Scientist: Our target is ArcR, a putative HTH-type transcriptional regulator from Halobacteria, and the binder is a nanobody.

Target: MTTDRTRDGVKTTERSFELVEHIQRRDGATLAELVSEFGLAKSTVYKHLSTLESHGYLEKEGEQYHVGLKFHHHGEYARLRKRGYRLAGRTVRDLAERTDEEADFVVENDGRTITVYESYHPKNSYREDLFATTSDLSHSGTYYHMHCTAAGKALLAELPDDRVEVVIERWGLPAHTENTITDRTALEDDLSLTRERGYAVAEEEYVDGLCAVGVAVSNPDGSPLGALGMSVPTYRRESEGLETEAAAVVIEAARDLETAIEADGGTGPRS

Starting nanobody: DVQLVESGGGLVQPGGSLRLSCAASESISSFKSLAWYRQGPGEQRELVAVIFEGNQAIYADSVKGRFTISRDNAKNMVYLLMSNLRPEDTAVYYCNRLNGEPWGQGTQVTVSS

Predicted starting complex, target first:
Amino acid sequence: MTTDRTRDGVKTTERSFELVEHIQRRDGATLAELVSEFGLAKSTVYKHLSTLESHGYLEKEGEQYHVGLKFHHHGEYARLRKRGYRLAGRTVRDLAERTDEEADFVVENDGRTITVYESYHPKNSYREDLFATTSDLSHSGTYYHMHCTAAGKALLAELPDDRVEVVIERWGLPAHTENTITDRTALEDDLSLTRERGYAVAEEEYVDGLCAVGVAVSNPDGSPLGALGMSVPTYRRESEGLETEAAAVVIEAARDLETAIEADGGTGPRS
Amino acid sequence: DVQLVESGGGLVQPGGSLRLSCAASESISSFKSLAWYRQGPGEQRELVAVIFEGNQAIYADSVKGRFTISRDNAKNMVYLLMSNLRPEDTAVYYCNRLNGEPWGQGTQVTVSS
Repeated sequence: MTTDRTRDGVKTTERSFELVEHIQRRDGATLAELVSEFGLAKSTVYKHLSTLESHGYLEKEGEQYHVGLKFHHHGEYARLRKRGYRLAGRTVRDLAERTDEEADFVVENDGRTITVYESYHPKNSYREDLFATTSDLSHSGTYYHMHCTAAGKALLAELPDDRVEVVIERWGLPAHTENTITDRTALEDDLSLTRERGYAVAEEEYVDGLCAVGVAVSNPDGSPLGALGMSVPTYRRESEGLETEAAAVVIEAARDLETAIEADGGTGPRS
Repeated sequence: DVQLVESGGGLVQPGGSLRLSCAASESISSFKSLAWYRQGPGEQRELVAVIFEGNQAIYADSVKGRFTISRDNAKNMVYLLMSNLRPEDTAVYYCNRLNGEPWGQGTQVTVSS
């Protein structure tokens, strides 16, 4: 983990997060491995690890440190604290049941989307290979670049141009497939079409064989809350009107969710 | 129960126009979406156009730019204006709520030279 971060952050705090993220990526790590990889004194690494462990953010199993369940405690609070997020969970489940397709709700965070809710057909185990992380068996809590997913593009289409520029400067437009939009002008054209028609389309732009539609969900004040996405395998694309049918269902779900949020006075915290 | 009855189909030459009508037995102002579908010979029923509560509309690619869906809440009517018709538009056309049931009898559109 060697990054040149010229930030005004707290170095020890950043180091602790870097260790946690590295431990997650490796699916566990020993003290010796972390010392070697971070190039820090053993006592310094040990102090970080023991502090994180004492608060429940890491667990030690034999000689390996693993990410601890305290993060789950915080994560559950985070995704339940807004009523709009809670209502979105119900909407995602209903979408998946209606269509026999995979559906999700994502939220913009730091220029990427994070999946807050997902609902998969009983064949969810067949989808692990599509997201290519062996340590992540659930797609909830996964980050995605915004330019290569339908839900992400639906949210980008709601952002001002200068905000879209910040996203591109921070994260780039990395290619995931030969169909990924990697050109700034091409992306802007796609976002313009998205705004015009009211939904985004991703045709095998994140992973081969997967097409999706995405629709932004707004707070009552017009600001974006998140986006609903619905994916279909490419083989179903051969039917005329499949994109339009998927988009129609997701638009209706998004509008129903917005109505439910407005009727309940918005996305206020739990009391 | 809301009854939805389609009409306005017929025989038309390629390049011609038709307007389909869908009459509802009660108010449609509370419907979140209303749609036209079509089913050609030996084919599955497919979505052609949808109109949503705020009069936003979306269209299948095969009809985009040629068909226009509209609604008249005061008359409890949904319309499909079809122009520049092609032989492949030949189908029975149905009106319904998005993914609604039951289906009406539909109205036949035949595009033939």

Where is the site?

Colleague: Mostly along the target helix from Glu240 to Thr259, with Arg98, Thr99, Arg197 and the loop residue Tyr199 nearby. Both chains are numbered sequentially, without an antibody scheme. All structures and mutation effects come from computational prediction, not measurement.

Scientist: The first round is N99I in CDR3, where the binder's Asn99 only grazes target Arg98 and Val249. What happens?

Colleague: Predicted binding is improved, and this becomes the parent, the design we build on. Ile99 rests against target Val249, probably a better match for a nonpolar chain than for an amide. Hydrogen bonds also form from binder Tyr37 to target Glu245 and from the binder's Leu98 backbone to target Arg98.

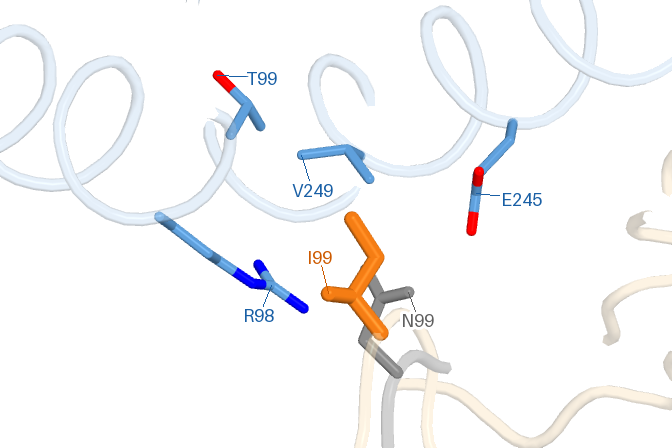
N99I, with the old side chain gray, the new one orange, and target Arg98, Thr99, Glu245 and Val249 blue. Dashes in these pictures mark polar contacts in a single prediction; the description keeps to bonds found in a majority of the models.

Scientist: In CDR2, Ile58 lies against target Thr244 and Ala248. What about I58R?

Colleague: It is far inferior by the score, so Ile58 stays. The nanobody cannot be placed reliably, leaving no contacts to interpret. A charged group may be hard to bury against this largely nonpolar patch.

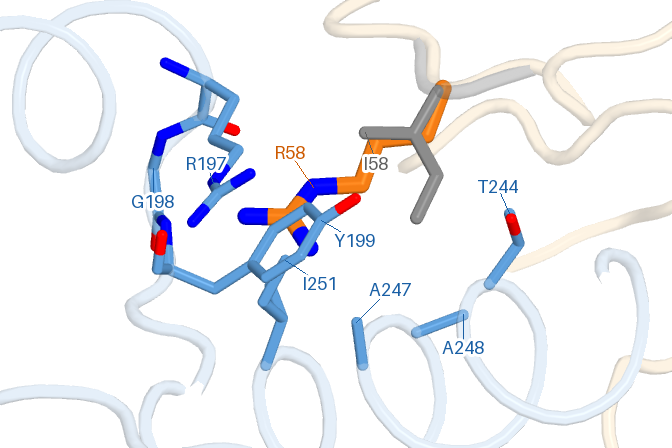
I58R overlaid on the parent's pose, near target Tyr199, Thr244, Ala247, Ala248 and Ile251.

Scientist: Neither Phe31 nor Gly54 of the binder touches the target consistently. How does F31I/G54D do?

Colleague: Predicted affinity rises, and both mutations are carried forward. Ile31 still has no stable partner, but Asp54 forms a salt bridge with target Arg255, which binder Phe52 now contacts too. The charge pairing is the likelier cause, although neither mutation is tested alone.

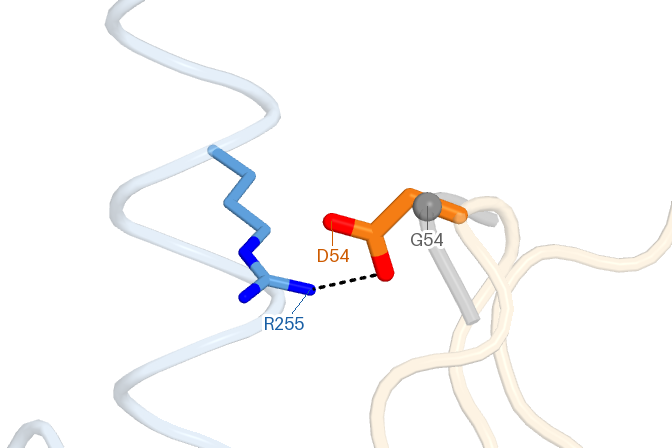
G54D beside target Arg255.

Scientist: D54K/Y59E changes that bridging aspartate along with binder Tyr59, which just brushes target Thr244. What is the result?

Colleague: The pair underperforms in silico and is dropped. Lys54 loses the bridge, and binder Phe52 also parts from target Arg255, while Glu59 remains peripheral. Putting a positive charge near an arginine plausibly explains it, though Y59E may contribute.

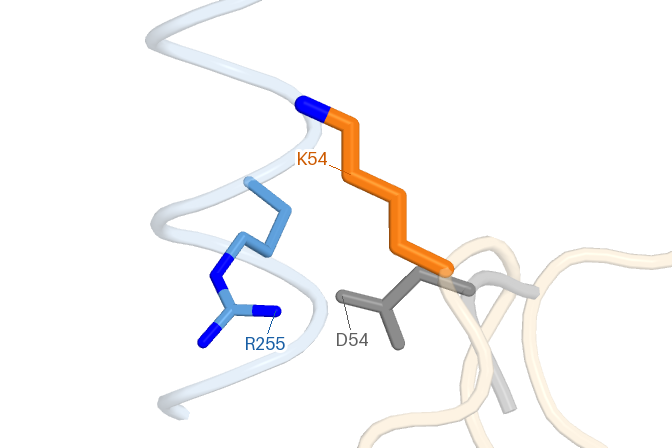
D54K beside target Arg255.

Scientist: Binder Phe52 contacts target Ala248, Ile251 and Arg255, while Ile58 covers target Thr244, Ala247, Ala248 and Ile251. What does F52L/I58Y do?

Colleague: It is predicted to be severely damaging, so the parent stands. The nanobody shifts, with Leu52 hardly reaching target Ile251 and Tyr58 resting on that residue alone. The fit to the helix's nonpolar face seems disrupted, but this round cannot tell us by which mutation.

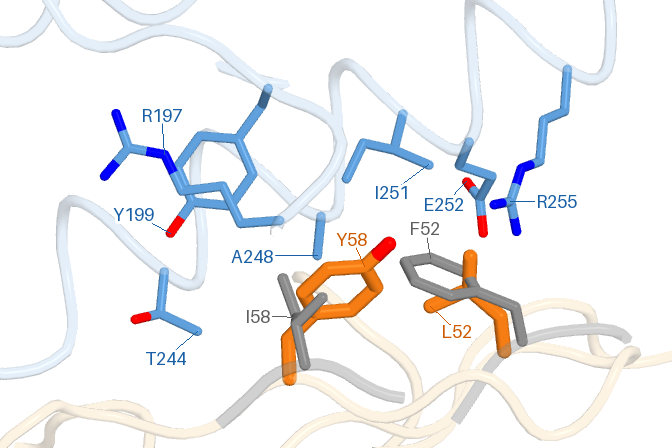
F52L/I58Y with target Tyr199, Thr244, Ala248, Ile251 and Arg255.

Scientist: In CDR1, Lys32 lies against target Glu252 and makes a salt bridge to target Asp256. In CDR3, Leu98 has its backbone hydrogen bond and touches target Ala248 and Val249. And K32R/L98G?

Colleague: Predicted binding is greatly reduced, and the pair is discarded. No dependable arrangement of the complex emerges. Glycine removes a nonpolar side chain and loosens the backbone, which makes L98G my suspect, but that is an inference.

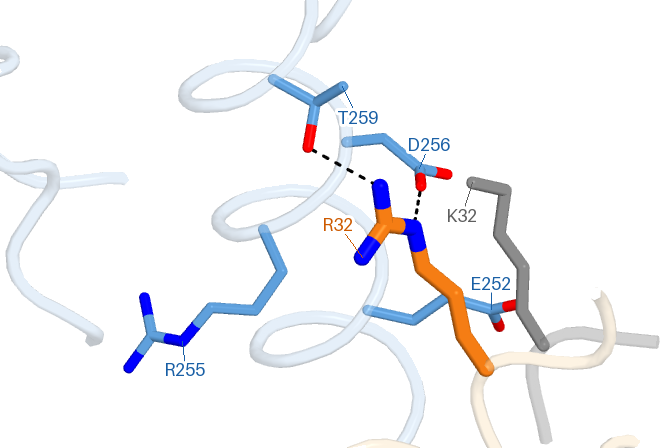
K32R with target Glu252, Arg255, Asp256 and Thr259.

Scientist: Binder Gln56 only skims target Arg255. How does Q56M fare?

Colleague: Predicted binding is essentially unchanged, and Gln56 stays. Methionine does settle against that arginine, but the added contact apparently brings no net benefit.

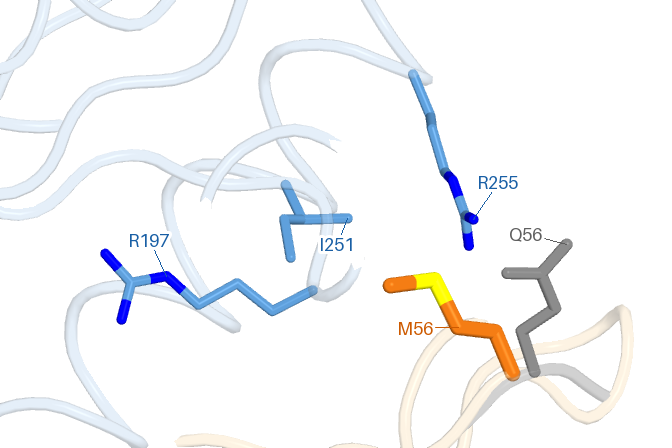
Q56M with target Arg197, Ile251 and Arg255.

Scientist: Consider Y59D/L98Y. Binder Tyr59 grazes target Thr244, and Leu98 engages target Arg98, Ala248 and Val249.

Colleague: Predicted affinity falls steeply, so we keep the parent. The nanobody's placement is too uncertain to read. Tyrosine might be too bulky where leucine meets the helix, or the new aspartate might be unwelcome near an acidic surface.

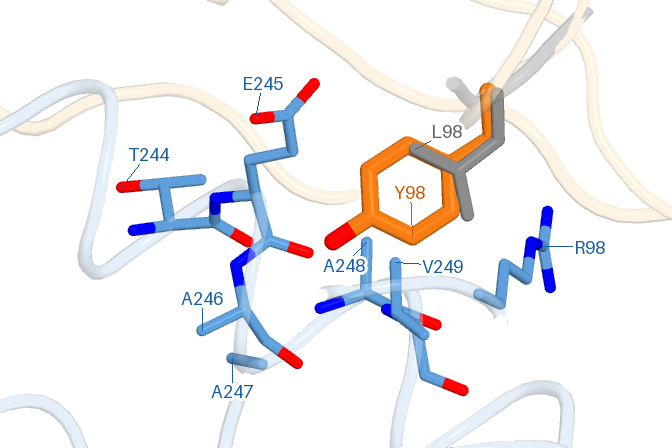
L98Y overlaid on the parent's pose, near target Arg98, Glu245, Ala248 and Val249.

Scientist: K32F/D54Y replaces the binder's salt-bridge partners for target Asp256 and Arg255. What follows?

Colleague: It underperforms badly in silico and is set aside. There is no trustworthy binding geometry. Neither aromatic side chain can form a salt bridge, so lost charge pairing is a reasonable explanation, with each position's share unknown.

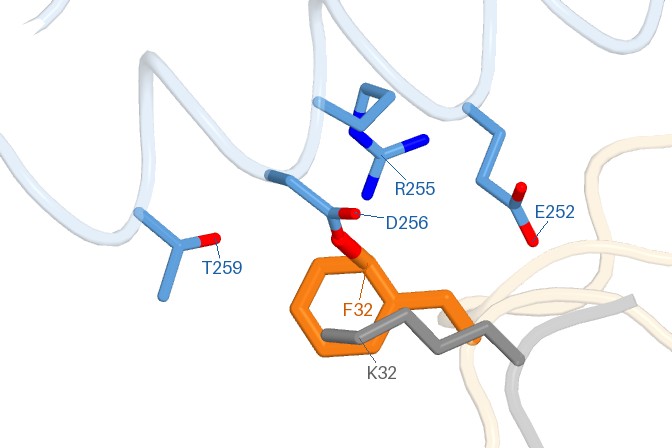
K32F with target Glu252, Arg255, Asp256 and Thr259.

Scientist: What about K32R alone, at the lysine touching target Glu252 and Asp256?

Colleague: It is predicted to be tolerated, about level with the parent, and is not adopted. Arg32 keeps those contacts and adds hydrogen bonds to target Thr259 and the target's Arg255 backbone. Binder Glu53 also pairs with that Arg255, while binder Ile58 loses target Ile251. The extra contacts yield no clear gain, but the result points to L98G as the problem in K32R/L98G.

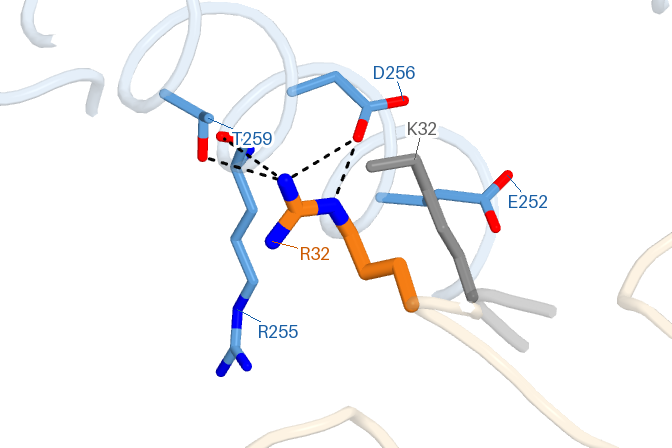
K32R beside target Glu252, Arg255, Asp256 and Thr259.

Scientist: K32G/Y59L changes the same lysine, plus the tyrosine bordering target Thr244. How does it compare?

Colleague: It is inferior by the score and goes no further. Gly32 loses touch with the target, Leu59 remains marginal, and binder Ile58 leaves target Thr244 and Ala247. The missing bridge to target Asp256 probably matters, although it is not isolated here.

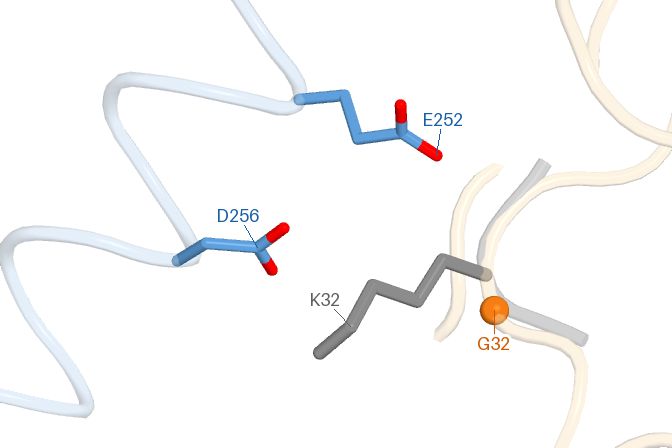
K32G with target Glu252 and Asp256.

Scientist: Next is K32R/I58L. The lysine meets target Glu252 and Asp256, and the isoleucine meets target Thr244, Ala247, Ala248 and Ile251.

Colleague: This is predicted to be advantageous and becomes the parent. Leu58 keeps both alanines and trades target Thr244 and Ile251 for Tyr199. Arg32 retains the salt bridge and reaches target Thr259, and binder Glu53 again pairs with target Arg255. Since K32R alone is neutral, leucine's different branching probably helps, either by itself or together with the arginine.

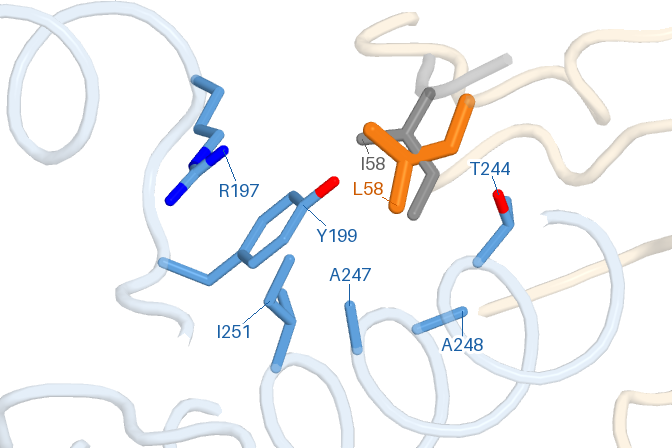
I58L among target Tyr199, Thr244, Ala247, Ala248 and Ile251.

Scientist: Binder Ile99 now sits against target Glu245 and Val249. What does I99K do?

Colleague: Predicted affinity holds about steady, so Ile99 remains. Lysine touches the same residues, with no salt bridge to the glutamate. Its hydrocarbon stem may stand in for isoleucine, suggesting that aliphatic contact is what counts here.

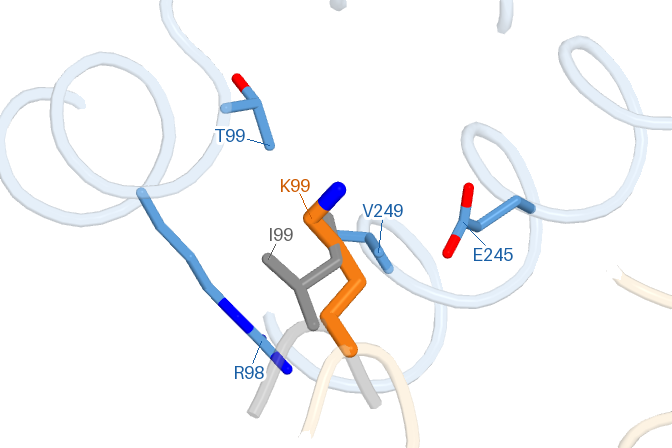
I99K with target Arg98, Thr99, Glu245 and Val249.

Scientist: L98G/I99L changes that isoleucine and its neighbor, which covers target Ala248, Val249 and Glu252 and bonds to target Arg98 through its backbone. What happens?

Colleague: Predicted binding is sharply reduced, and the parent is retained. The nanobody moves, Gly98 has no lasting contact, and binder Tyr37 loses its hydrogen bond to target Glu245. Leu99 still reaches target Val249. Both variants containing L98G fare very poorly, which suggests that binder Leu98 is an anchor.

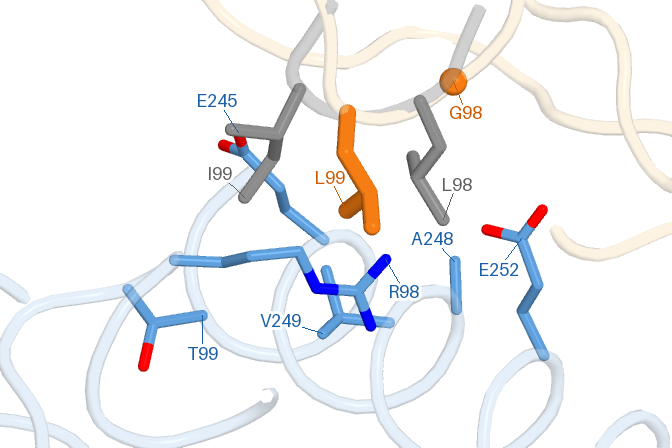
L98G/I99L with target Arg98, Glu245, Ala248, Val249 and Glu252.

Scientist: Ser29 in CDR1 has no regular partner on the target. And S29A?

Colleague: The score is much the same, and Ser29 stays. Alanine makes no stable contact either, as expected for a position outside the interface.

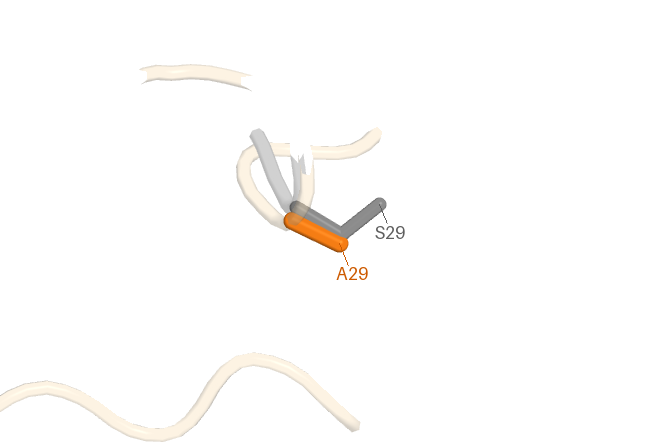
S29A, with no target residue near enough to draw.

Scientist: Binder Leu58 rests on target Tyr199, Ala247 and Ala248. How does L58Y do?

Colleague: It roughly matches the parent in silico, so leucine is kept. Tyr58 gives up the alanines, contacts target Tyr199 and Ile251, and hydrogen-bonds to the target's Arg197 backbone, perhaps an even trade. That casts suspicion on F52L in the earlier F52L/I58Y, though the parent there is different.

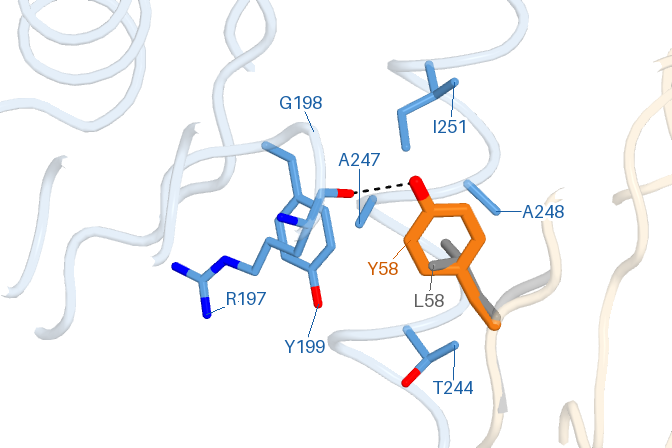
L58Y with target Arg197, Tyr199, Ala247, Ala248 and Ile251.

Scientist: What about F52P, at the ring lying across target Ala248, Ile251 and Arg255?

Colleague: Predicted affinity falls a long way, and the mutation is rejected. Pro52 makes no sustained contact. Binder Arg32 loses target Arg255 and Thr259, and binder Glu53 loses its salt bridge. The ring probably both covers the helix and supports the neighboring polar contacts, and proline may also distort CDR2.

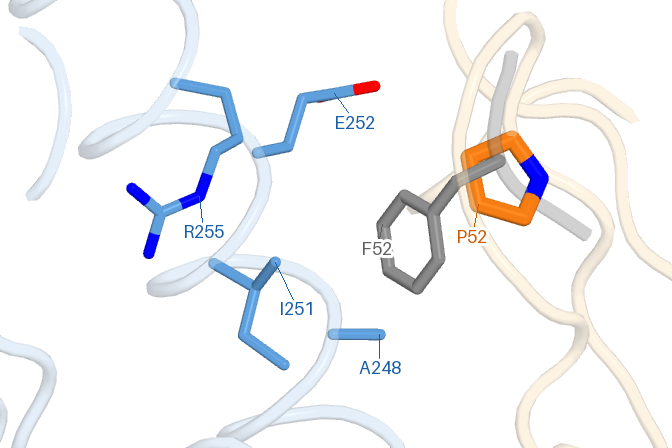
F52P with target Ala248, Ile251, Glu252 and Arg255.

Scientist: Which design comes out best overall?

Colleague: The one carrying F31I/K32R/G54D/I58L/N99I. It is far superior to the start by the score, and its interface is predicted with confidence.

Final nanobody: DVQLVESGGGLVQPGGSLRLSCAASESISSIRSLAWYRQGPGEQRELVAVIFEDNQALYADSVKGRFTISRDNAKNMVYLLMSNLRPEDTAVYYCNRLIGEPWGQGTQVTVSS

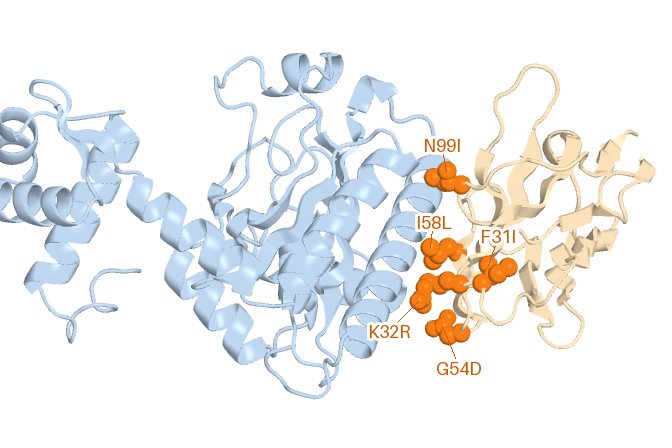
The whole final complex, with the target pale blue, the binder pale orange, and side chains that differ from the start as orange spheres.

Scientist: So what does this target want from a binder?

Colleague: The predictions favor nonpolar cover over target Ala247, Ala248, Val249 and Ile251. On the binder, that means an aromatic Phe52, an aliphatic Leu98, leucine or tyrosine at 58 reaching target Tyr199, and isoleucine or a lysine stem at 99.

Around that patch, they favor complementary charges: arginine or lysine at binder position 32 for target Asp256, and the binder's Asp54 and Glu53 for target Arg255. Framework residues Tyr37 and Leu47 also meet target Glu245, though no round tests them.

They argue against proline at binder position 52, arginine at 58 and, on the evidence of paired mutations, shrinking Phe52, putting glycine or tyrosine at 98, or removing the salt bridges at 32 and 54. An added contact alone, as with Q56M or K32R, need not improve predicted binding.